Nanobody mutations against a Microviridae peptidase

The target was a peptidase from an unclassified member of the Microviridae, and the sequence used may be just one domain of it. The site lay near its N-terminus, where a loop leads into a helix, followed by a strand and another loop. All the structures and binding calls here came from prediction rather than measurement.

Target sequence: MNKMRMNIQILHFLGLMCSNNFHFTVTSALRTPEQNIACNGAVNSQHLTGDAIDFAPYGSTSRASVIRLVEDYVDFDQFIIYPTFFHISFSDDVTRRPRHEIIKRK

Starting nanobody (VHH): QVQLQESGGGLVQAGGSLRLSCVASGRLYDSTVMVWFRQAPGKERKFVAAIYDDGTYDAESVKGRFTISRDNAKNTVHLQMNSLKPEDTAVYYCHSLDLLTSRQYWGKGTQVTVSS

Residues are numbered sequentially along each chain, not by an antibody scheme, and belong to the nanobody unless marked as the target's. At the start, Val33 in CDR1 packed against target Met6 and Leu11, and Tyr57 in CDR2 against target Ile8. CDR3 residues Leu97, Leu99 and Ser102 together covered target Met6, Val26, Thr27 and Ala29, while framework Glu44 and Trp106 met target Ser19 and Cys18, respectively. Each trial was made on, and compared with, the best design so far, called the incumbent.

Trial 1 made Ala59→Trp in CDR2, where the alanine had no steady contact with the target. According to the structural model, the mutation decreased binding. No reliable bound arrangement emerged, so there were no new contacts to explain the result.

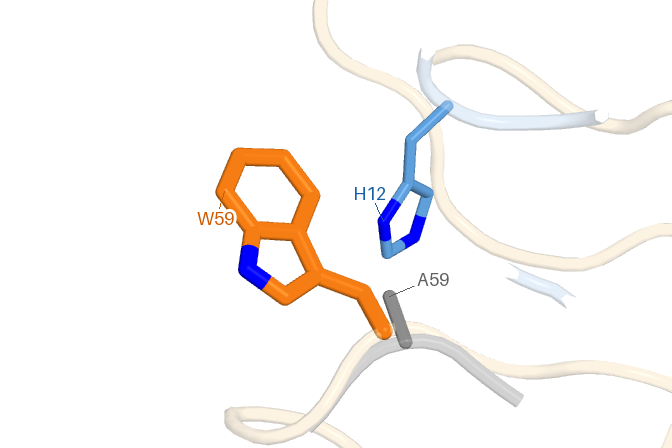
Ala59→Trp near target His12, with the old side chain in gray, the new one in orange and target residues in blue, as in all the close-ups. These views use one predicted model apiece and draw its polar contacts as dashes; only those that persist from model to model count as bonds in the text.

Trial 2 made Tyr52→Glu in CDR2, replacing a ring that only grazed target Met4. Predicted affinity was higher, and this variant became the incumbent. Glu52 packed against target Arg5, formed a salt bridge with it and hydrogen-bonded to its backbone. The nanobody shifted, bringing Val35 and Phe37 onto target Leu11 and Arg45 onto target Cys18, while Leu99 left target Ala29. A carboxylate can both pair with arginine and accept a backbone hydrogen bond, which probably anchored this loop of the target.

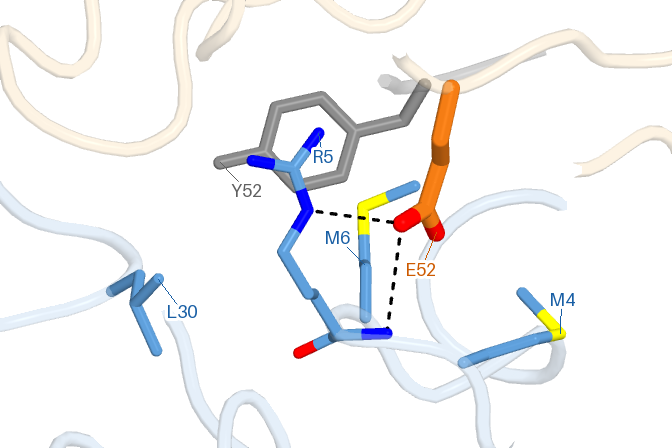
Tyr52→Glu with target Met4, Arg5, Met6 and Leu30.

Trial 3 made Leu99→Phe in CDR3. The leucine packed against target Met6 and Leu30 and shared a backbone-to-backbone hydrogen bond with the latter. The computed binding call was much weaker than the incumbent's. Phe99 kept those contacts and added target Arg5, but Leu97 lost target Val26, Leu100 lost target Leu30, and Glu44 moved from target Ser19 to Leu16. In this version of CDR3, the larger ring may have unsettled its neighbors.

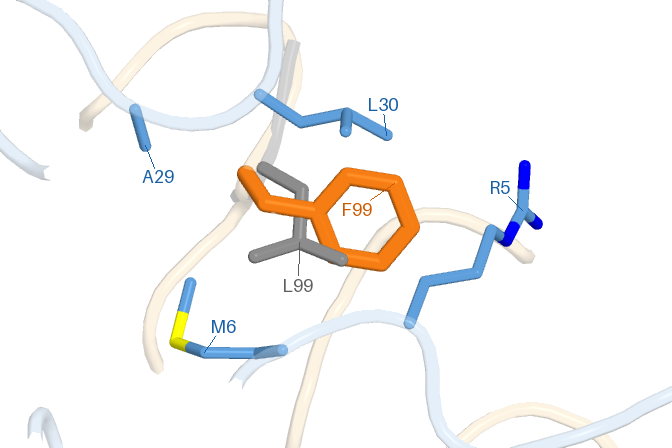
Leu99→Phe with target Arg5, Met6, Ala29 and Leu30.

Trial 4 made Asp30→Tyr in CDR1, where the aspartate lightly touched target Arg5. Modelled binding was impaired. The tyrosine found no steady partner, and removing a negative charge near that arginine may have contributed.

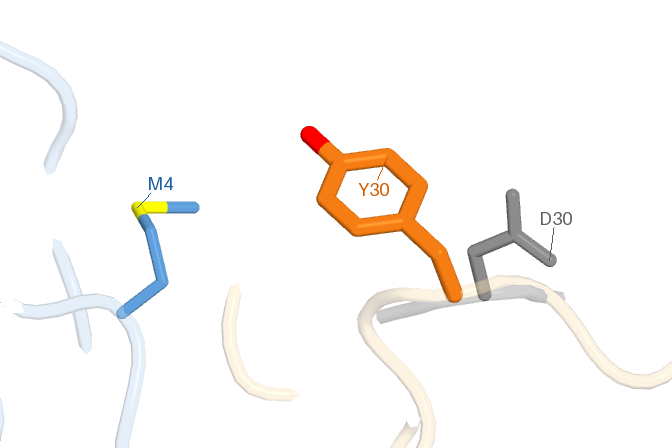
Asp30→Tyr near target Met4.

Trial 5 made Val33→Pro in CDR1, at a residue that packed against target Met6. According to the model, binding decreased sharply, and the nanobody could not be placed with confidence. Proline lacks a backbone NH and restricts the chain, so it may have distorted the structure supporting this contact.

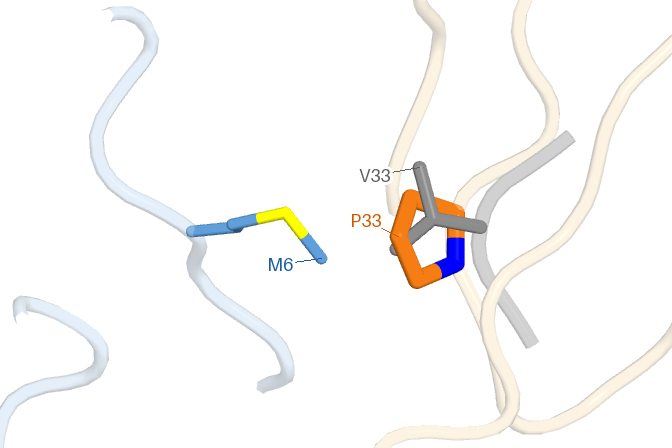
Val33→Pro beside target Met6.

Trial 6 combined Leu97→Phe, Leu99→Phe and Ser102→Thr in CDR3. Leu97 packed against target Val26, and Leu99 against target Met6 and Leu30. Ser102 lay along target Val26, Thr27 and Ser28 and hydrogen-bonded to the valine's backbone. The prediction put affinity higher, and all three mutations were carried forward.

Phe97 reached across target Met6, Leu14, Val26 and Ala29, a hydrophobic patch well suited to a broad ring. Phe99 kept the leucine's packing and backbone bond and added target Met4. Thr102 retained the hydrogen bond, though not the contact with target Thr27, and Trp106 gained target Gly15. No single mutation could be credited, but since Leu99→Phe alone had fared badly, the gain apparently depended on one or both of its companions.

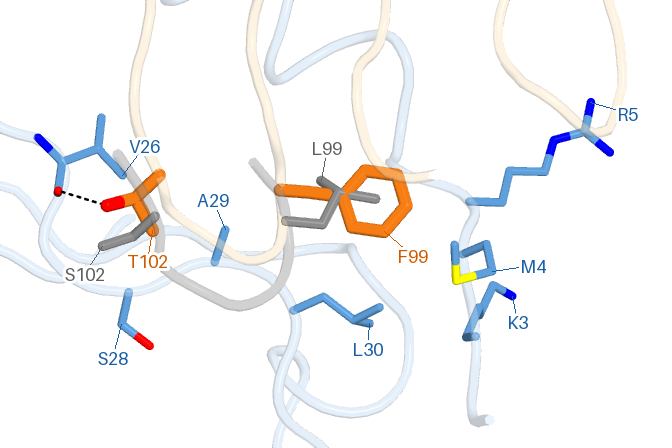
Leu99→Phe and Ser102→Thr with target Met4, Arg5, Val26, Ser28 and Leu30.

Trial 7 made Phe99→Tyr, altering the ring that lay against target Met4, Met6 and Leu30. The computed call was essentially unchanged, and the incumbent stayed. Tyr99 kept target Met6 and Leu30, including the backbone bond, and traded target Met4 for Arg5. The added hydroxyl seemed to be tolerated without contributing anything.

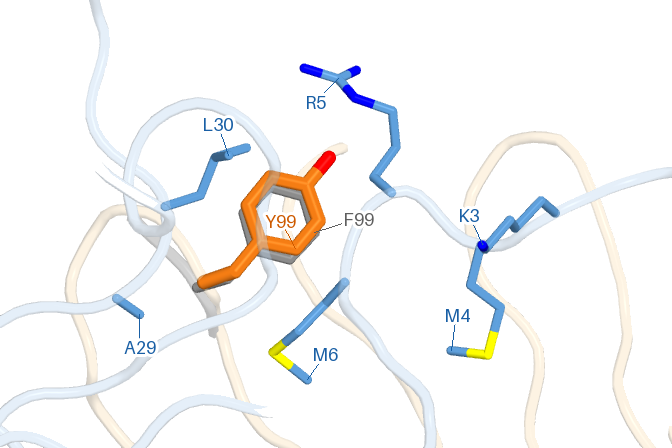
Phe99→Tyr with target Met4, Arg5, Met6 and Leu30.

Trial 8 made Thr102→Ile. The threonine packed against target Val26 and Ser28 and hydrogen-bonded to the backbone of the former. Predicted binding was severely impaired. Ile102 still lay along target Val26, Thr27 and Ser28, but the hydrogen bond was gone. Both side chains are branched at the beta carbon, so the missing hydroxyl was the likely cause, as an exposed strand edge benefits from a polar partner.

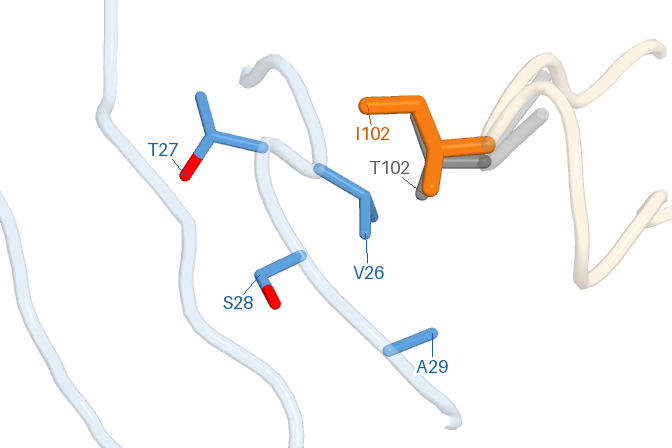
Thr102→Ile along target Val26, Thr27, Ser28 and Ala29.

Trial 9 combined Ser31→Asn in CDR1, Tyr57→His in CDR2 and Phe97→Ser in CDR3. Ser31 had no steady contact, Tyr57 packed against target Ile8, and Phe97 covered target Met6, Leu14, Val26 and Ala29. According to the model, binding decreased greatly. Asn31 brushed target Arg5 and His57 packed against target Met4 and Ile8, but Ser97 held nothing steadily and Trp106 lost target Gly15. Uncovering the hydrophobic patch was a plausible cause, although the mutations were not separated.

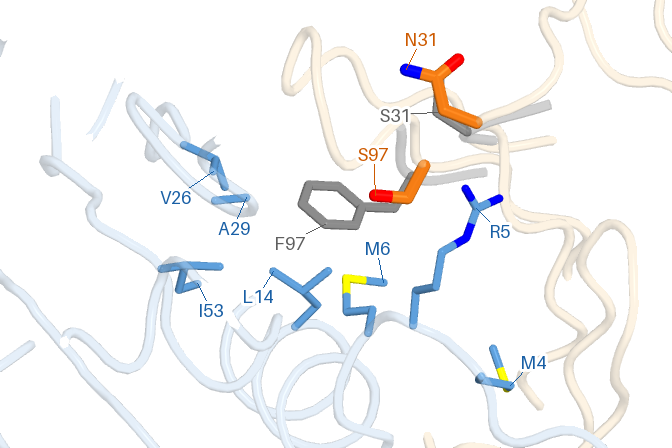
Phe97→Ser and Ser31→Asn with target Arg5, Met6, Leu14, Val26 and Ala29.

Trial 10 made Ser31→Val, at the CDR1 serine that had no steady target partner. Expected affinity was lower. Val31 had no partner either, while framework Glu44 and Arg45 lost their hold on target Ser19. The local contacts did not explain that distant change.

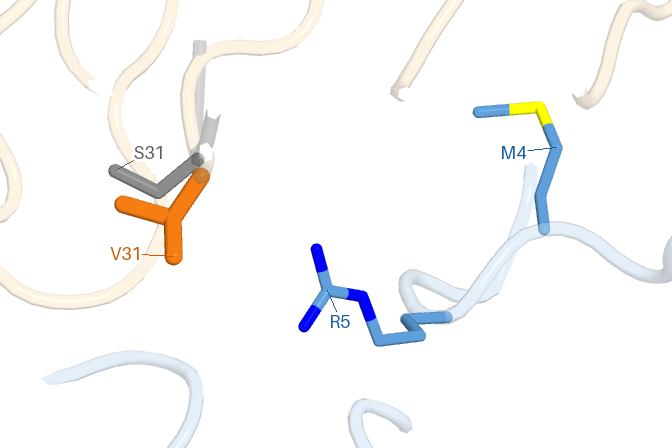
Ser31→Val near target Met4 and Arg5.

Trial 11 made Tyr57→Ala, removing the CDR2 ring that packed against target Ile8. The computed call improved, and the variant became the incumbent. Ala57 only skimmed target Met4 and Ile8, but Glu52 gained a hydrogen bond to the backbone of target Met6, Thr56 formed a backbone-to-backbone bond with target Asn2, and Val33 packed against target Leu11. The ring may have been keeping the target's N-terminal loop from settling against CDR2.

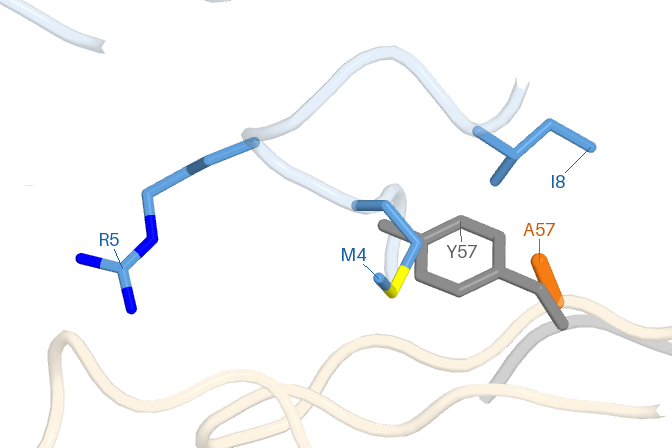
Tyr57→Ala with target Met4, Arg5 and Ile8.

Trial 12 combined Glu52→Tyr and Ala57→Leu with His95→Lys in CDR3. Glu52 packed against target Met4 and Arg5, made the salt bridge, and bonded to the backbone of target Arg5 and Met6. Ala57 skimmed target Met4 and Ile8, and His95 grazed target Leu14. Modelled binding was heavily impaired. The nanobody docked differently, with Tyr52 on target Met6 and Leu11, Leu57 on target Leu11, His12 and Gly15, and Lys95 without a steady contact. The bond to target Met6 survived but the salt bridge did not, a loss that fitted trial 2 without being isolated here.

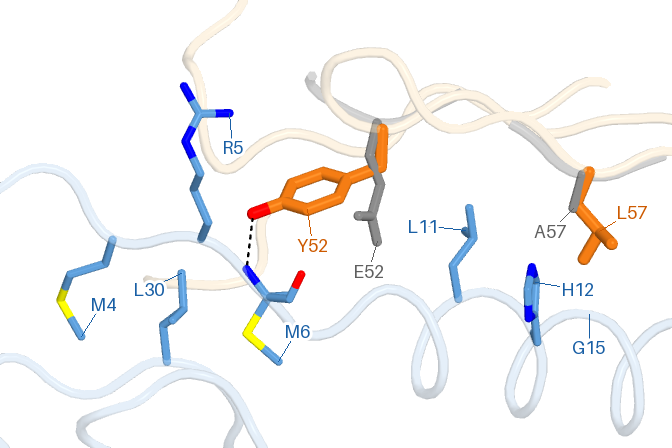
Glu52→Tyr and Ala57→Leu with target Arg5, Met6, Leu11, His12 and Gly15, the old binder overlaid on the new pose.

Trial 13 made Val33→Leu, Gly55→Ala and Gln104→Gly, one in each CDR. Val33 packed against target Leu11. Gly55 lightly touched target Asn2, Lys3 and Met4, as Gln104 did target Leu14, Phe24 and Val26. According to the model, binding fell steeply. Leu33 kept target Leu11, Ala55 brushed target Arg5 and Leu11, and Gly104 had no steady contact. The nanobody shifted, gaining CDR3 packing on target Ile10, Ala29 and Leu30, but Asp30 lost its bond to target Arg5, Glu44 left target Ser19 and Arg45 left target Cys18. Extra bulk at 33 or 55 may have displaced it, though the cause could not be assigned.

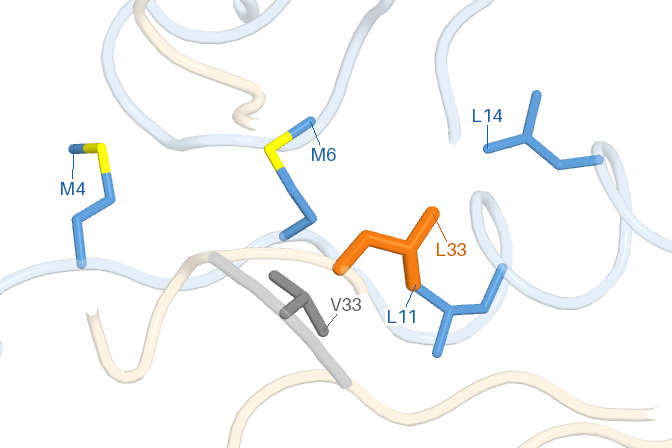
Val33→Leu with target Met4, Met6, Leu11 and Leu14.

Trial 14 combined Ile51→Lys and Asp54→Thr in CDR2 with Phe99→Asp in CDR3. Ile51 grazed target Met4, Asp54 made a hydrogen bond involving backbone with target Asn2, and Phe99 lay on target Arg5, Met6 and Leu30. Predicted affinity was far lower, with no dependable docking arrangement. A charge beside target Met6 and Leu30 could have been costly, but so could a lysine at the normally buried position 51.

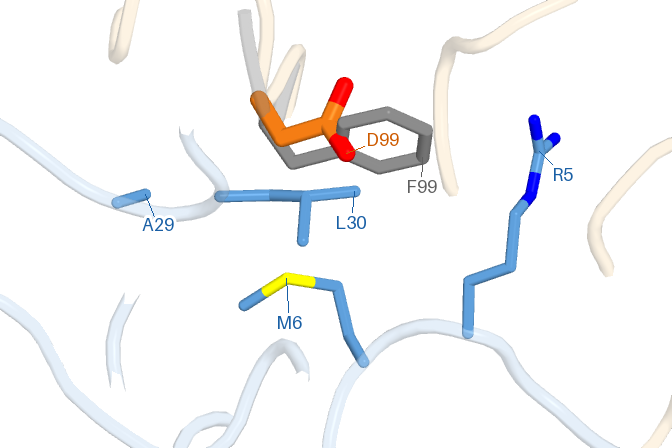
Phe99→Asp with target Arg5, Met6, Ala29 and Leu30, the variant overlaid on the earlier design's pose.

Trial 15 combined Glu52→Asn, Asp54→Gly and Thr102→Ile. The original residues held target Arg5 and Met6, target Asn2, and target Val26, respectively, all through polar bonds. The computed call was much weaker. In a different binding orientation, Asn52 bonded to the backbone of target Met6 and packed on target Leu11 without a salt bridge, Gly54 brushed target Ile8, and Ile102 packed only on target Ser28. Thr102→Ile had been very damaging alone, so the share of the other two remained unclear.

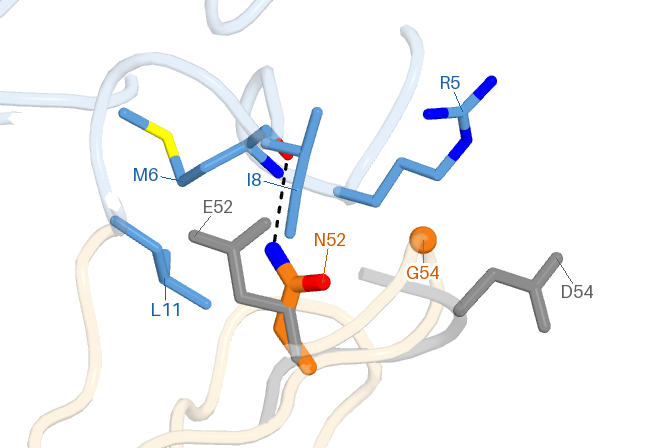
Glu52→Asn and Asp54→Gly with target Arg5, Met6, Ile8 and Leu11, the old binder overlaid on the new pose.

Trial 16 made Thr102→Leu, at the residue that bonded to the backbone of target Val26 and packed against it and target Ser28. Binding was predicted to be badly impaired. The nanobody sat differently, and Leu102 packed only against target Thr27. As with isoleucine, a larger nonpolar side chain apparently could not stand in for the hydroxyl.

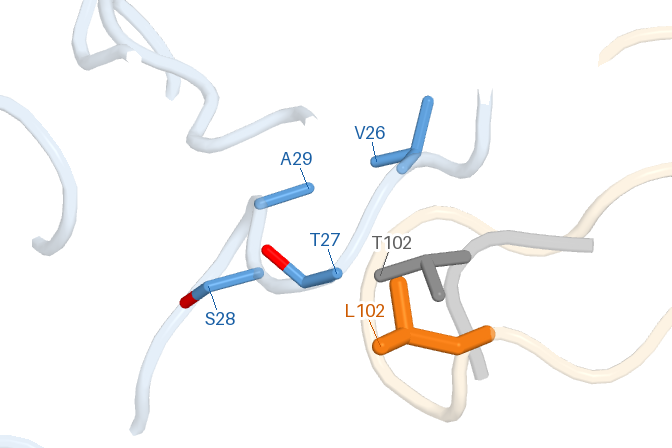
Thr102→Leu along target Val26, Thr27, Ser28 and Ala29.

Trial 17 made Ala57→Lys, where the alanine was in slight contact with target Met4 and Ile8. According to the model, binding was about the same, and the incumbent was kept. Lys57 made no steady contact, and Thr56 lost its bond to target Asn2, suggesting that this bond was dispensable. A flexible lysine can turn toward solvent, so the drawback of tyrosine here may have been its rigid bulk rather than its length.

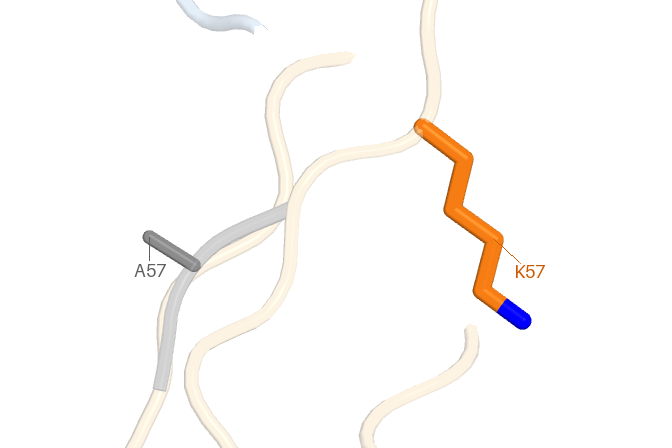
Ala57→Lys, with the old binder overlaid on the new pose and no target residue near enough to draw.

Trial 18 made Phe97→Met, replacing the ring that packed against target Leu14, Val26 and Ala29. Expected affinity was lower. Met97 packed only against target Met6, and Val33 lost target Leu11. Methionine is hydrophobic too, but its narrow, flexible chain probably covered the patch less well.

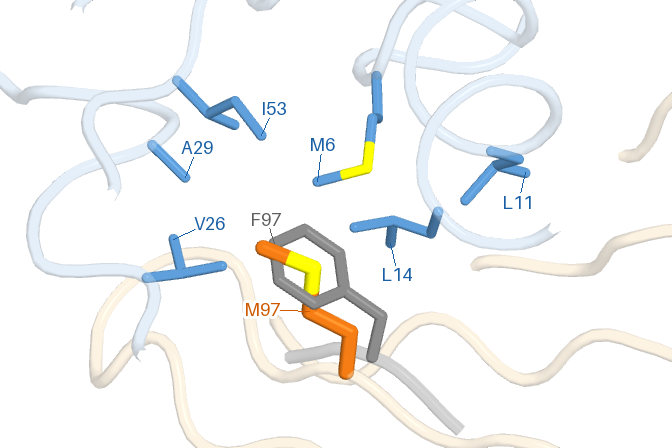
Phe97→Met with target Met6, Leu11, Leu14, Val26 and Ala29.

The best design overall came from trial 11 and carried Tyr52→Glu, Tyr57→Ala, Leu97→Phe, Leu99→Phe and Ser102→Thr. It was predicted to bind far better than the starting nanobody, with a confidently modelled interface.

Final nanobody: QVQLQESGGGLVQAGGSLRLSCVASGRLYDSTVMVWFRQAPGKERKFVAAIEDDGTADAESVKGRFTISRDNAKNTVHLQMNSLKPEDTAVYYCHSFDFLTTRQYWGKGTQVTVSS

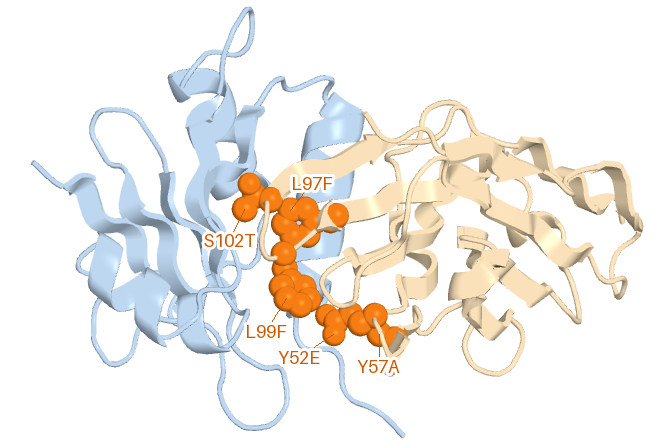
The whole final complex, with the target in pale blue, the nanobody in pale orange and the side chains that differ from the start as orange spheres.

The predictions favored a hydrophobic center with polar anchors on either side. The preferred anchors were a glutamate at 52, pairing with target Arg5 and the nearby backbone, and a small hydroxyl-bearing residue at 102, bonding to the backbone of target Val26. Between them, the models favored phenylalanine at 97 over target Leu14, Val26 and Ala29. Phenylalanine or tyrosine suited position 99 against target Met6 and Leu30, although a ring there was accepted only alongside Phe97 and Thr102. Val33, Val35 and framework Phe37, Glu44, Arg45, Phe47 and Trp106 covered the target's helix from Leu11 to Ser19. Position 57 needed no real contact, and alanine or lysine served there.

The predictions argued against nonpolar side chains at 102, tyrosine at 52 or 57, methionine at 97 and proline at 33. They also disfavored tyrosine at 30, valine at 31 and tryptophan at 59, all hydrophobic additions at positions with little or no contact with the target.